Client: An aspartate on a strand of the human SEC14-like protein 5 GOLD domain pairs with two arginines from the second helix of my 63-residue minibinder.

The target domain is: SETYHSASVLRGAPHEVAVEILEGESVITWDFDILRGDVVFSLYHTKQAPRLGAREPGTRASGQLIDKGWVLGRDYSRVEAPLVCREGESIQGSHVTRWPGVYLLQWQMHSPPSSVACSLPGVDDVLTALHSPGPKCKLLYYCEV

The starting binder is: VKGMTPSEKIVYYSREIAELLRIEAALAENGEGLSRAERRRLTYAIPQLGVAIRKEERERAAQ

A model of the two together, with the target as the first chain:
Amino acid sequence: SETYHSASVLRGAPHEVAVEILEGESVITWDFDILRGDVVFSLYHTKQAPRLGAREPGTRASGQLIDKGWVLGRDYSRVEAPLVCREGESIQGSHVTRWPGVYLLQWQMHSPPSSVACSLPGVDDVLTALHSPGPKCKLLYYCEV
Amino acid sequence: VKGMTPSEKIVYYSREIAELLRIEAALAENGEGLSRAERRRLTYAIPQLGVAIRKEERERAAQ
Repeated sequence: SETYHSASVLRGAPHEVAVEILEGESVITWDFDILRGDVVFSLYHTKQAPRLGAREPGTRASGQLIDKGWVLGRDYSRVEAPLVCREGESIQGSHVTRWPGVYLLQWQMHSPPSSVACSLPGVDDVLTALHSPGPKCKLLYYCEV
Repeated sequence: VKGMTPSEKIVYYSREIAELLRIEAALAENGEGLSRAERRRLTYAIPQLGVAIRKEERERAAQ
């Protein structure tokens, strides 16, 4: 049966889902609701074997999966334009893969531009601590290959 | 779904899309739209049909 999964996204802690594609021209489909906060949804591809849980083929891994030492454009590549998703939105979409390998669906906290254009060190951190005791984004998602 | 030939997938997804579009038209007469689950089925079926068509064309050209 189909099951939606719940995820929380914190600043600096995106939620990611790895999907292994064995042959080119497969279809990855997603369906998600943004329950709280705004996120940026991205889709990446890597040919590296997932080290974050040696799993059986067809099994999906989730969590914080992109290695902090990976370089975008070298170790993994963006295959869809990033999509800003607002609280309350429902997003459904698909991607037709061109290459086999691991595809990574990523939701990360959206950091909108500062309206005051202030760049004083530490000011944004202090205001965040005082007004938002640990902001987090929440979503429900489903993906299918 | 697994193990279907491209030709079988074309038939399967064409029928799926036609049925969903028929449902959407009927709902629209009442000012309604597809359910979330129905929209998800359509979002999946359309690109699957396109992939199946391209695969069949390549197989035919290779003969």

Consultant: The structures and outcomes here come from computation, not measurement. Each candidate carries mutations in the binder and is compared with the template, the best design so far.

Client: What happens with asparagine in place of Gln48, on the second helix?

Consultant: Predicted binding is slightly weaker, so the template stays. Either amide rests against the target's Val27. Elsewhere, the binder's Arg40 and Val51 lose their packing with target Tyr142 and Glu25, but other contacts form, leaving the cause unclear.

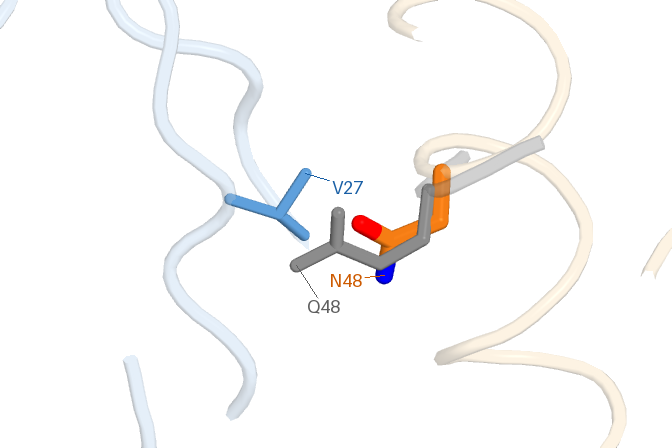
Asparagine (orange) in place of Gln48 (gray), beside the target's Val27 (blue). These views use one predicted model apiece and draw its polar contacts as dashes; only those that persist from model to model count as bonds in the text.

Client: And histidine in place of Tyr44, a turn earlier?

Consultant: That ranks far better and becomes the template. Tyrosine lies against the target's Glu144 and Val145. Histidine keeps both, reaches target Val27 and Thr29, and hydrogen-bonds to Thr29 and Glu144. Its smaller ring, with nitrogens that can donate or accept hydrogen bonds, seems to suit this partly polar patch.

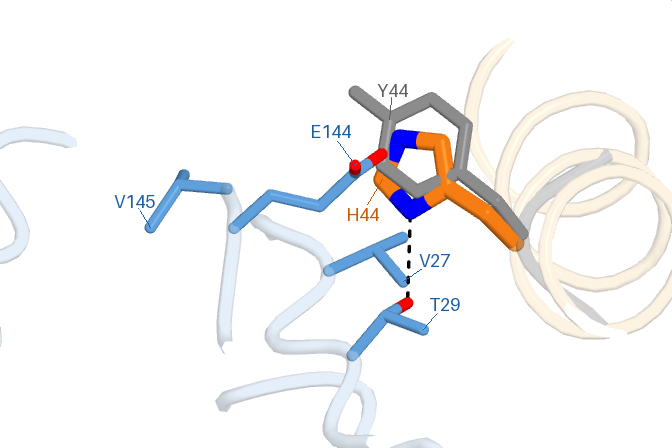
Histidine in place of Tyr44, with target Val27, Thr29, Glu144 and Val145.

Client: What about leucine in place of His44?

Consultant: Computed binding goes down sharply, and histidine stays. Leucine only grazes the target's Val27, Thr29 and Glu144, and its side chain cannot form hydrogen bonds. A hydrophobic group alone appears insufficient here.

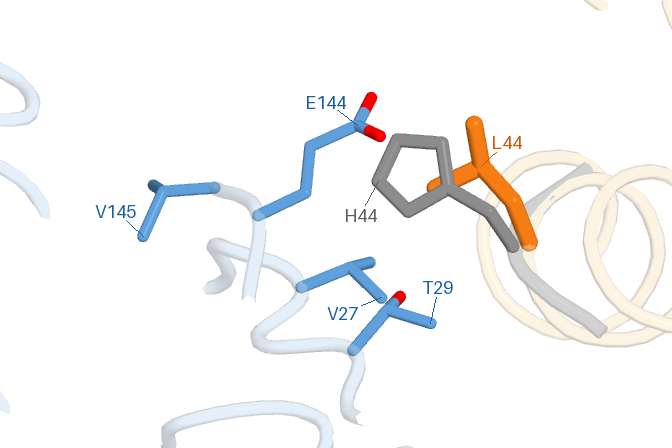
Leucine in place of His44, with target Val27, Thr29, Glu144 and Val145.

Client: Take proline in place of Gly31, leucine in place of Pro47 and asparagine in place of Gln48 together.

Consultant: Predicted binding is essentially unchanged, so none is kept. Binder position 31 sits in a loop with no lasting target contact. Leu47 adds target Val96 to proline's contact with Val27, and Asn48 stays on Val27. However, the binder's Val51 leaves Val96, so gains and losses may cancel.

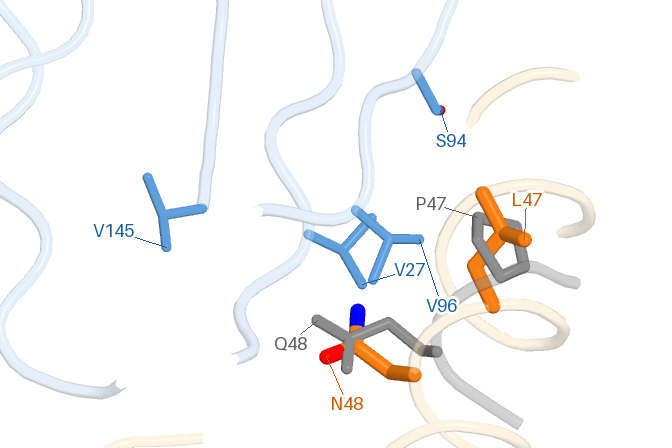
Leucine in place of Pro47 and asparagine in place of Gln48, with target Val27, Ser94, Val96 and Val145.

Client: How does asparagine in place of Arg58 fare, late in the second helix?

Consultant: It probably ranks worse, and the template holds. Arginine forms a salt bridge with Glu25 in a target loop. The shorter, neutral asparagine has no stable contact, which could account for a decline.

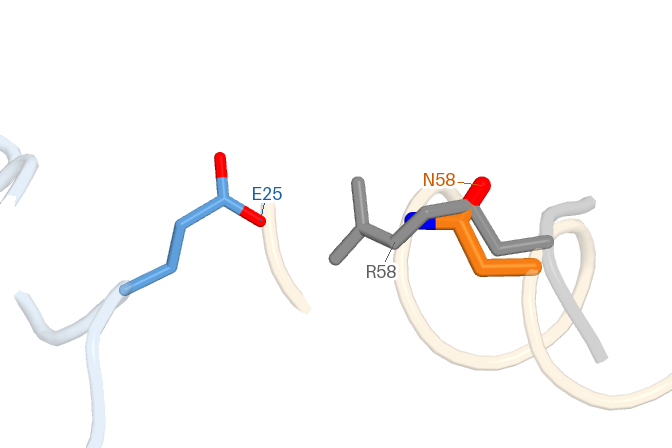
Asparagine in place of Arg58, with target Glu25.

Client: Suppose a candidate has threonine in place of Arg39, asparagine in place of Arg40, tyrosine in place of His44 and methionine in place of Gln48.

Consultant: It scores far below the template and is dropped. In the template, Arg39 hydrogen-bonds to target Gln92, Arg40 forms salt bridges with target Glu2 and Asp31, His44 bonds to target Thr29 and Glu144, and Gln48 touches target Val27. The candidate cannot be placed reliably, so its contacts are unknown. Tyrosine probably contributes, given the earlier comparison, but the other mutations' shares cannot be separated.

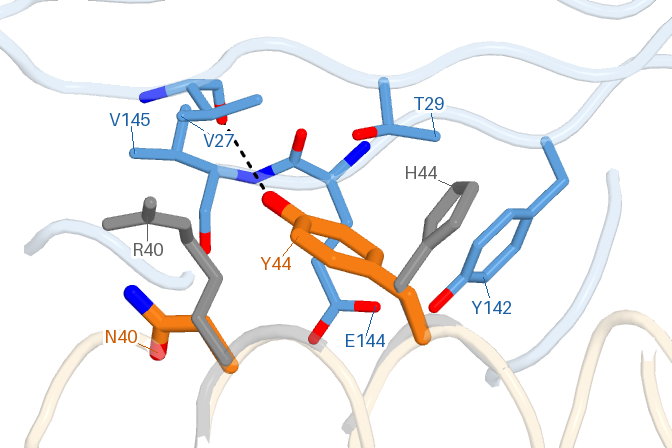
Tyrosine in place of His44 and asparagine in place of Arg40, with the old binder overlaid on the new pose near target Val27, Thr29, Tyr142 and Glu144.

Client: What does glutamine in place of Thr43 do, on the same helix?

Consultant: Predicted binding is reduced, so threonine remains. Threonine sits against the target's Gly93; glutamine keeps that, touches target Thr29 and hydrogen-bonds to Ser94. Yet the binder's Arg36 and Arg39 each lose a contact with target Gln92. The longer side chain may gain its bond at its neighbours' expense.

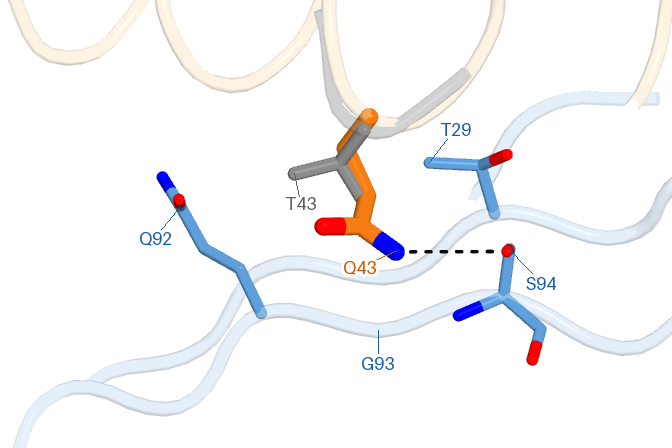
Glutamine in place of Thr43, with target Thr29, Gln92, Gly93 and Ser94.

Client: And serine in place of Thr5, in the opening loop?

Consultant: The two rank about level, and the template stays. Neither small hydroxyl residue holds a contact with the target, so the missing methyl group seems to matter little.

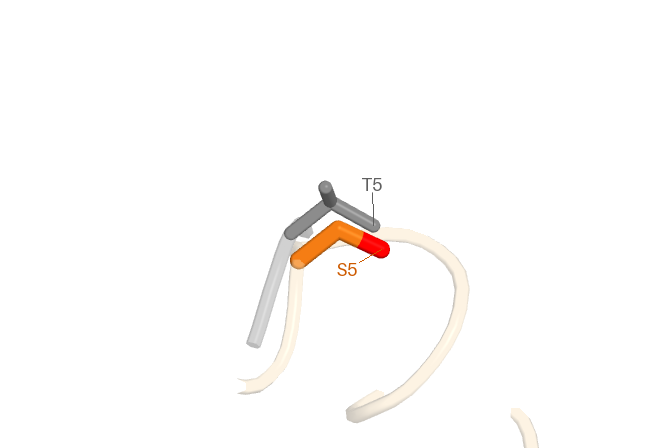
Serine in place of Thr5, with no target residue close enough to show.

Client: Consider arginine in place of Ala37, leucine in place of Pro47 and asparagine in place of Gln48.

Consultant: Computed binding goes up, and all three enter the template. Alanine has no steady partner, whereas Arg37 forms a salt bridge with the target's Glu2. Leu47 again spans target Val27 and Val96, and Asn48 remains on Val27. Those two mutations bring no gain alongside Pro31, which points toward the new charge pair, though no candidate isolates it.

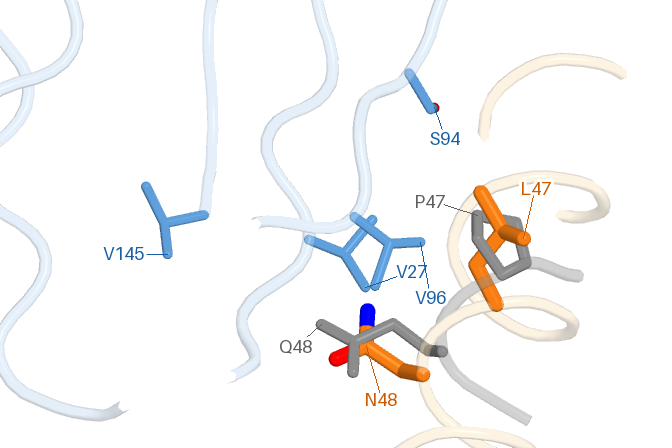
Leucine in place of Pro47 and asparagine in place of Gln48, near target Val27, Ser94, Val96 and Val145.

Client: What about alanine in place of Arg15, asparagine in place of Leu27, alanine in place of Arg37 and tyrosine in place of His44?

Consultant: Predicted binding is far weaker, and the set is discarded. Binder positions 15 and 27, on the first helix, stay out of the interface. Ala37 gives up the salt bridge to target Glu2. Tyr44 touches the same target residues as histidine, but hydrogen-bonds to the Val145 backbone instead of Thr29 and Glu144. That fits tyrosine's earlier showing, although the other mutations may share the blame.

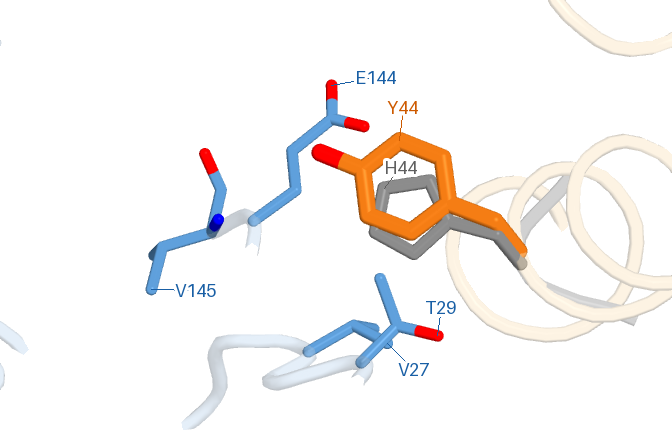
Tyrosine in place of His44, with target Val27, Thr29, Glu144 and Val145.

Client: Take serine in place of Thr5, arginine in place of Lys9, alanine in place of Arg15 and glycine in place of Glu29.

Consultant: This candidate scores slightly above the template and replaces it. These positions lie in the binder's opening loop and first helix, and none engages the target steadily before or after. The contacts do not explain the gain.

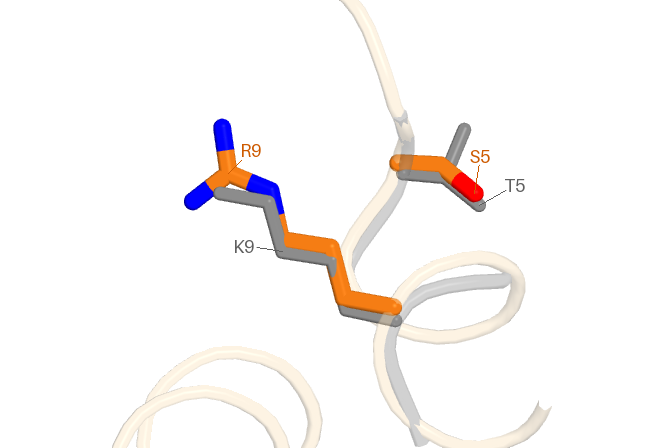
Arginine in place of Lys9 and serine in place of Thr5, with no target residue near enough to draw.

Client: How about alanine in place of Ser14, on the first helix?

Consultant: Computed binding hardly moves, so serine stays. Alanine generally favors helices, but neither residue has a lasting target contact. Hydrogen bonds gained elsewhere, including one from binder His44 to target Glu144, bring no evident benefit.

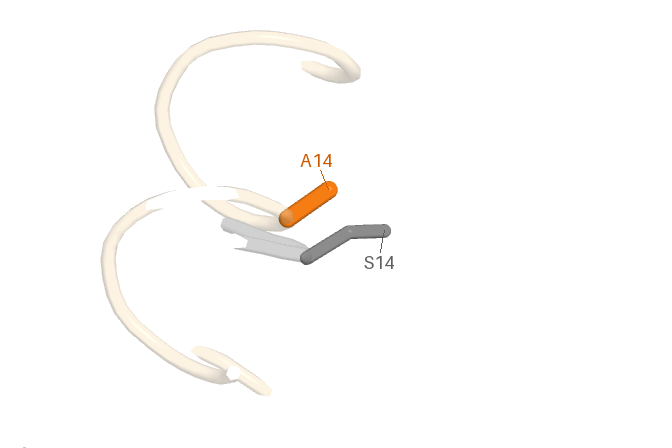
Alanine in place of Ser14, with no target residue within drawing range.

Client: And tyrosine in place of Lys55, on the second helix?

Consultant: It ranks about the same, and lysine is retained. Lysine forms a salt bridge with the target's Glu23. Tyrosine instead leans on target Glu25 and hydrogen-bonds to the backbone of Gly24 and Glu25. One way of holding this loop apparently substitutes for the other.

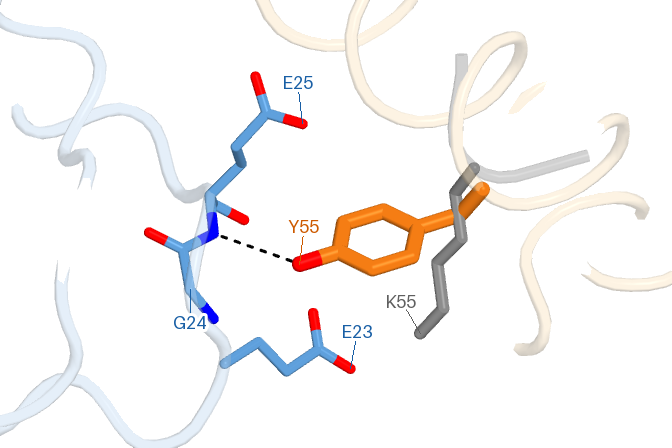
Tyrosine in place of Lys55, with target Glu23, Gly24 and Glu25.

Client: Suppose we have alanine in place of Ser7, alanine in place of Ser14, glutamine in place of Glu24 and threonine in place of Ile46.

Consultant: Predicted binding is about unchanged, and none carries forward. The first three sit on the binder's first helix and position 46 on its second. Old and new residues alike lack persistent target contacts, which fits the flat result.

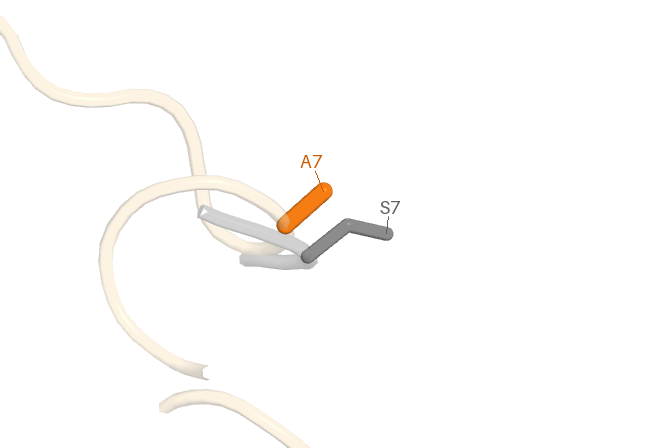
Alanine in place of Ser7, with no target residue close enough to appear.

Client: What follows from asparagine in place of Arg36, tyrosine in place of Arg37 and tyrosine in place of Arg40?

Consultant: The candidate ranks far worse and is set aside. In the template, Arg36 pairs with target Asp31 and Asp33, and Arg40 with target Glu2 and Asp31, while Arg37 now only brushes target Glu2 and Tyr4. The new binder's position is too uncertain to assign contacts. Removing positive charge opposite this acidic patch is the likely cause, though no single mutation is isolated.

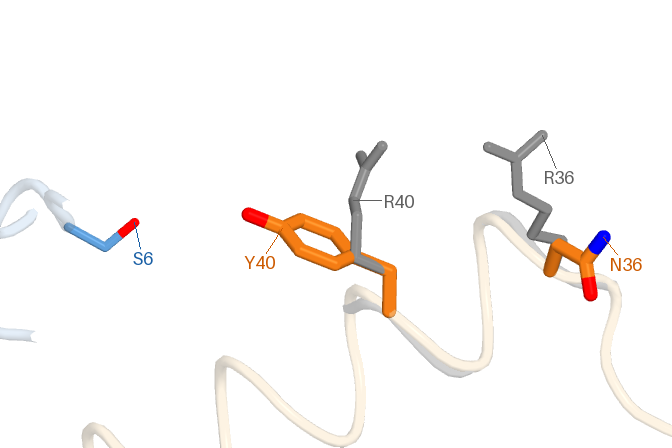
Tyrosine in place of Arg40 and asparagine in place of Arg36, with the old binder overlaid on the new pose near target Ser6.

Client: And methionine in place of Val1, arginine in place of His44 and glutamine in place of Asn48?

Consultant: That scores roughly level with the template, which stays. Like histidine, Arg44 touches the target's Val27, Thr29 and Glu144 and hydrogen-bonds to Thr29. It adds a salt bridge with Glu144 and bonds to the backbone of target Val27 and Val145. Binder position 1 remains unengaged, and either amide at 48 meets Val27. Arginine thus looks tolerable in this combination.

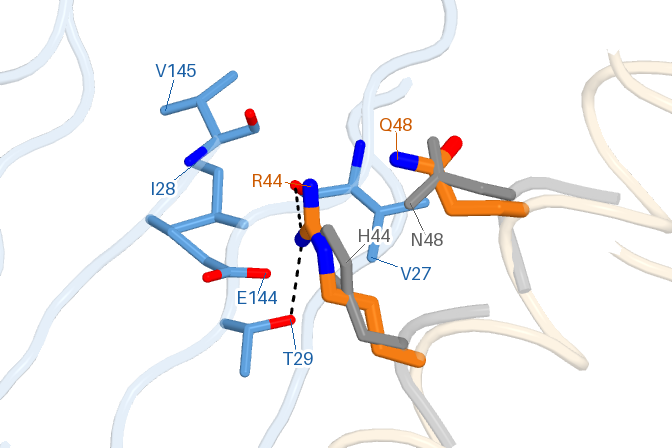
Arginine in place of His44 and glutamine in place of Asn48, with target Val27, Thr29, Glu144 and Val145.

Client: Which design is best overall?

Consultant: The template carrying Ser5, Arg9, Ala15, Gly29, Arg37, His44, Leu47 and Asn48. Its predicted binding is far stronger than the starting binder's, and its interface is modelled with confidence.

Its sequence is: VKGMSPSERIVYYSAEIAELLRIEAALAGNGEGLSRRERRRLTHAILNLGVAIRKEERERAAQ

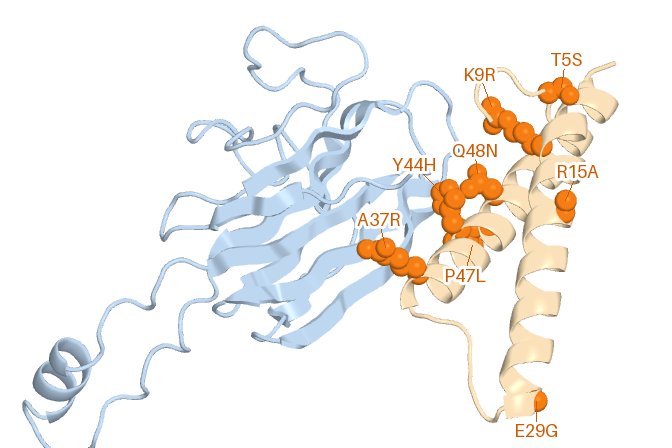
The final complex, with the target pale blue, the binder pale orange and side chains that differ from the start as orange spheres.

Client: So what does this target want from a binder?

Consultant: The predictions favor a helix with positive charge toward both ends. At one end, binder Arg36 and Arg40 meet the target's Glu2, Asp31 and Asp33, possibly helped by Arg37. At the other, binder Arg54 and Arg58 pair with target Glu25, while lysine or tyrosine at 55 holds the same loop.

In between, they favor a side chain at binder position 44 that fits among target Val27, Glu144 and Val145 while hydrogen-bonding to Thr29: histidine, or apparently arginine. Binder Leu47 covers target Val27 and Val96, and an amide at 48 rests on Val27, though neither mutation there shows a benefit of its own.

They argue against leucine or tyrosine at 44, glutamine at 43, removing the arginines at 36, 37 and 40 together, and probably asparagine at 58. Mutations confined to positions outside the interface move computed binding slightly at most.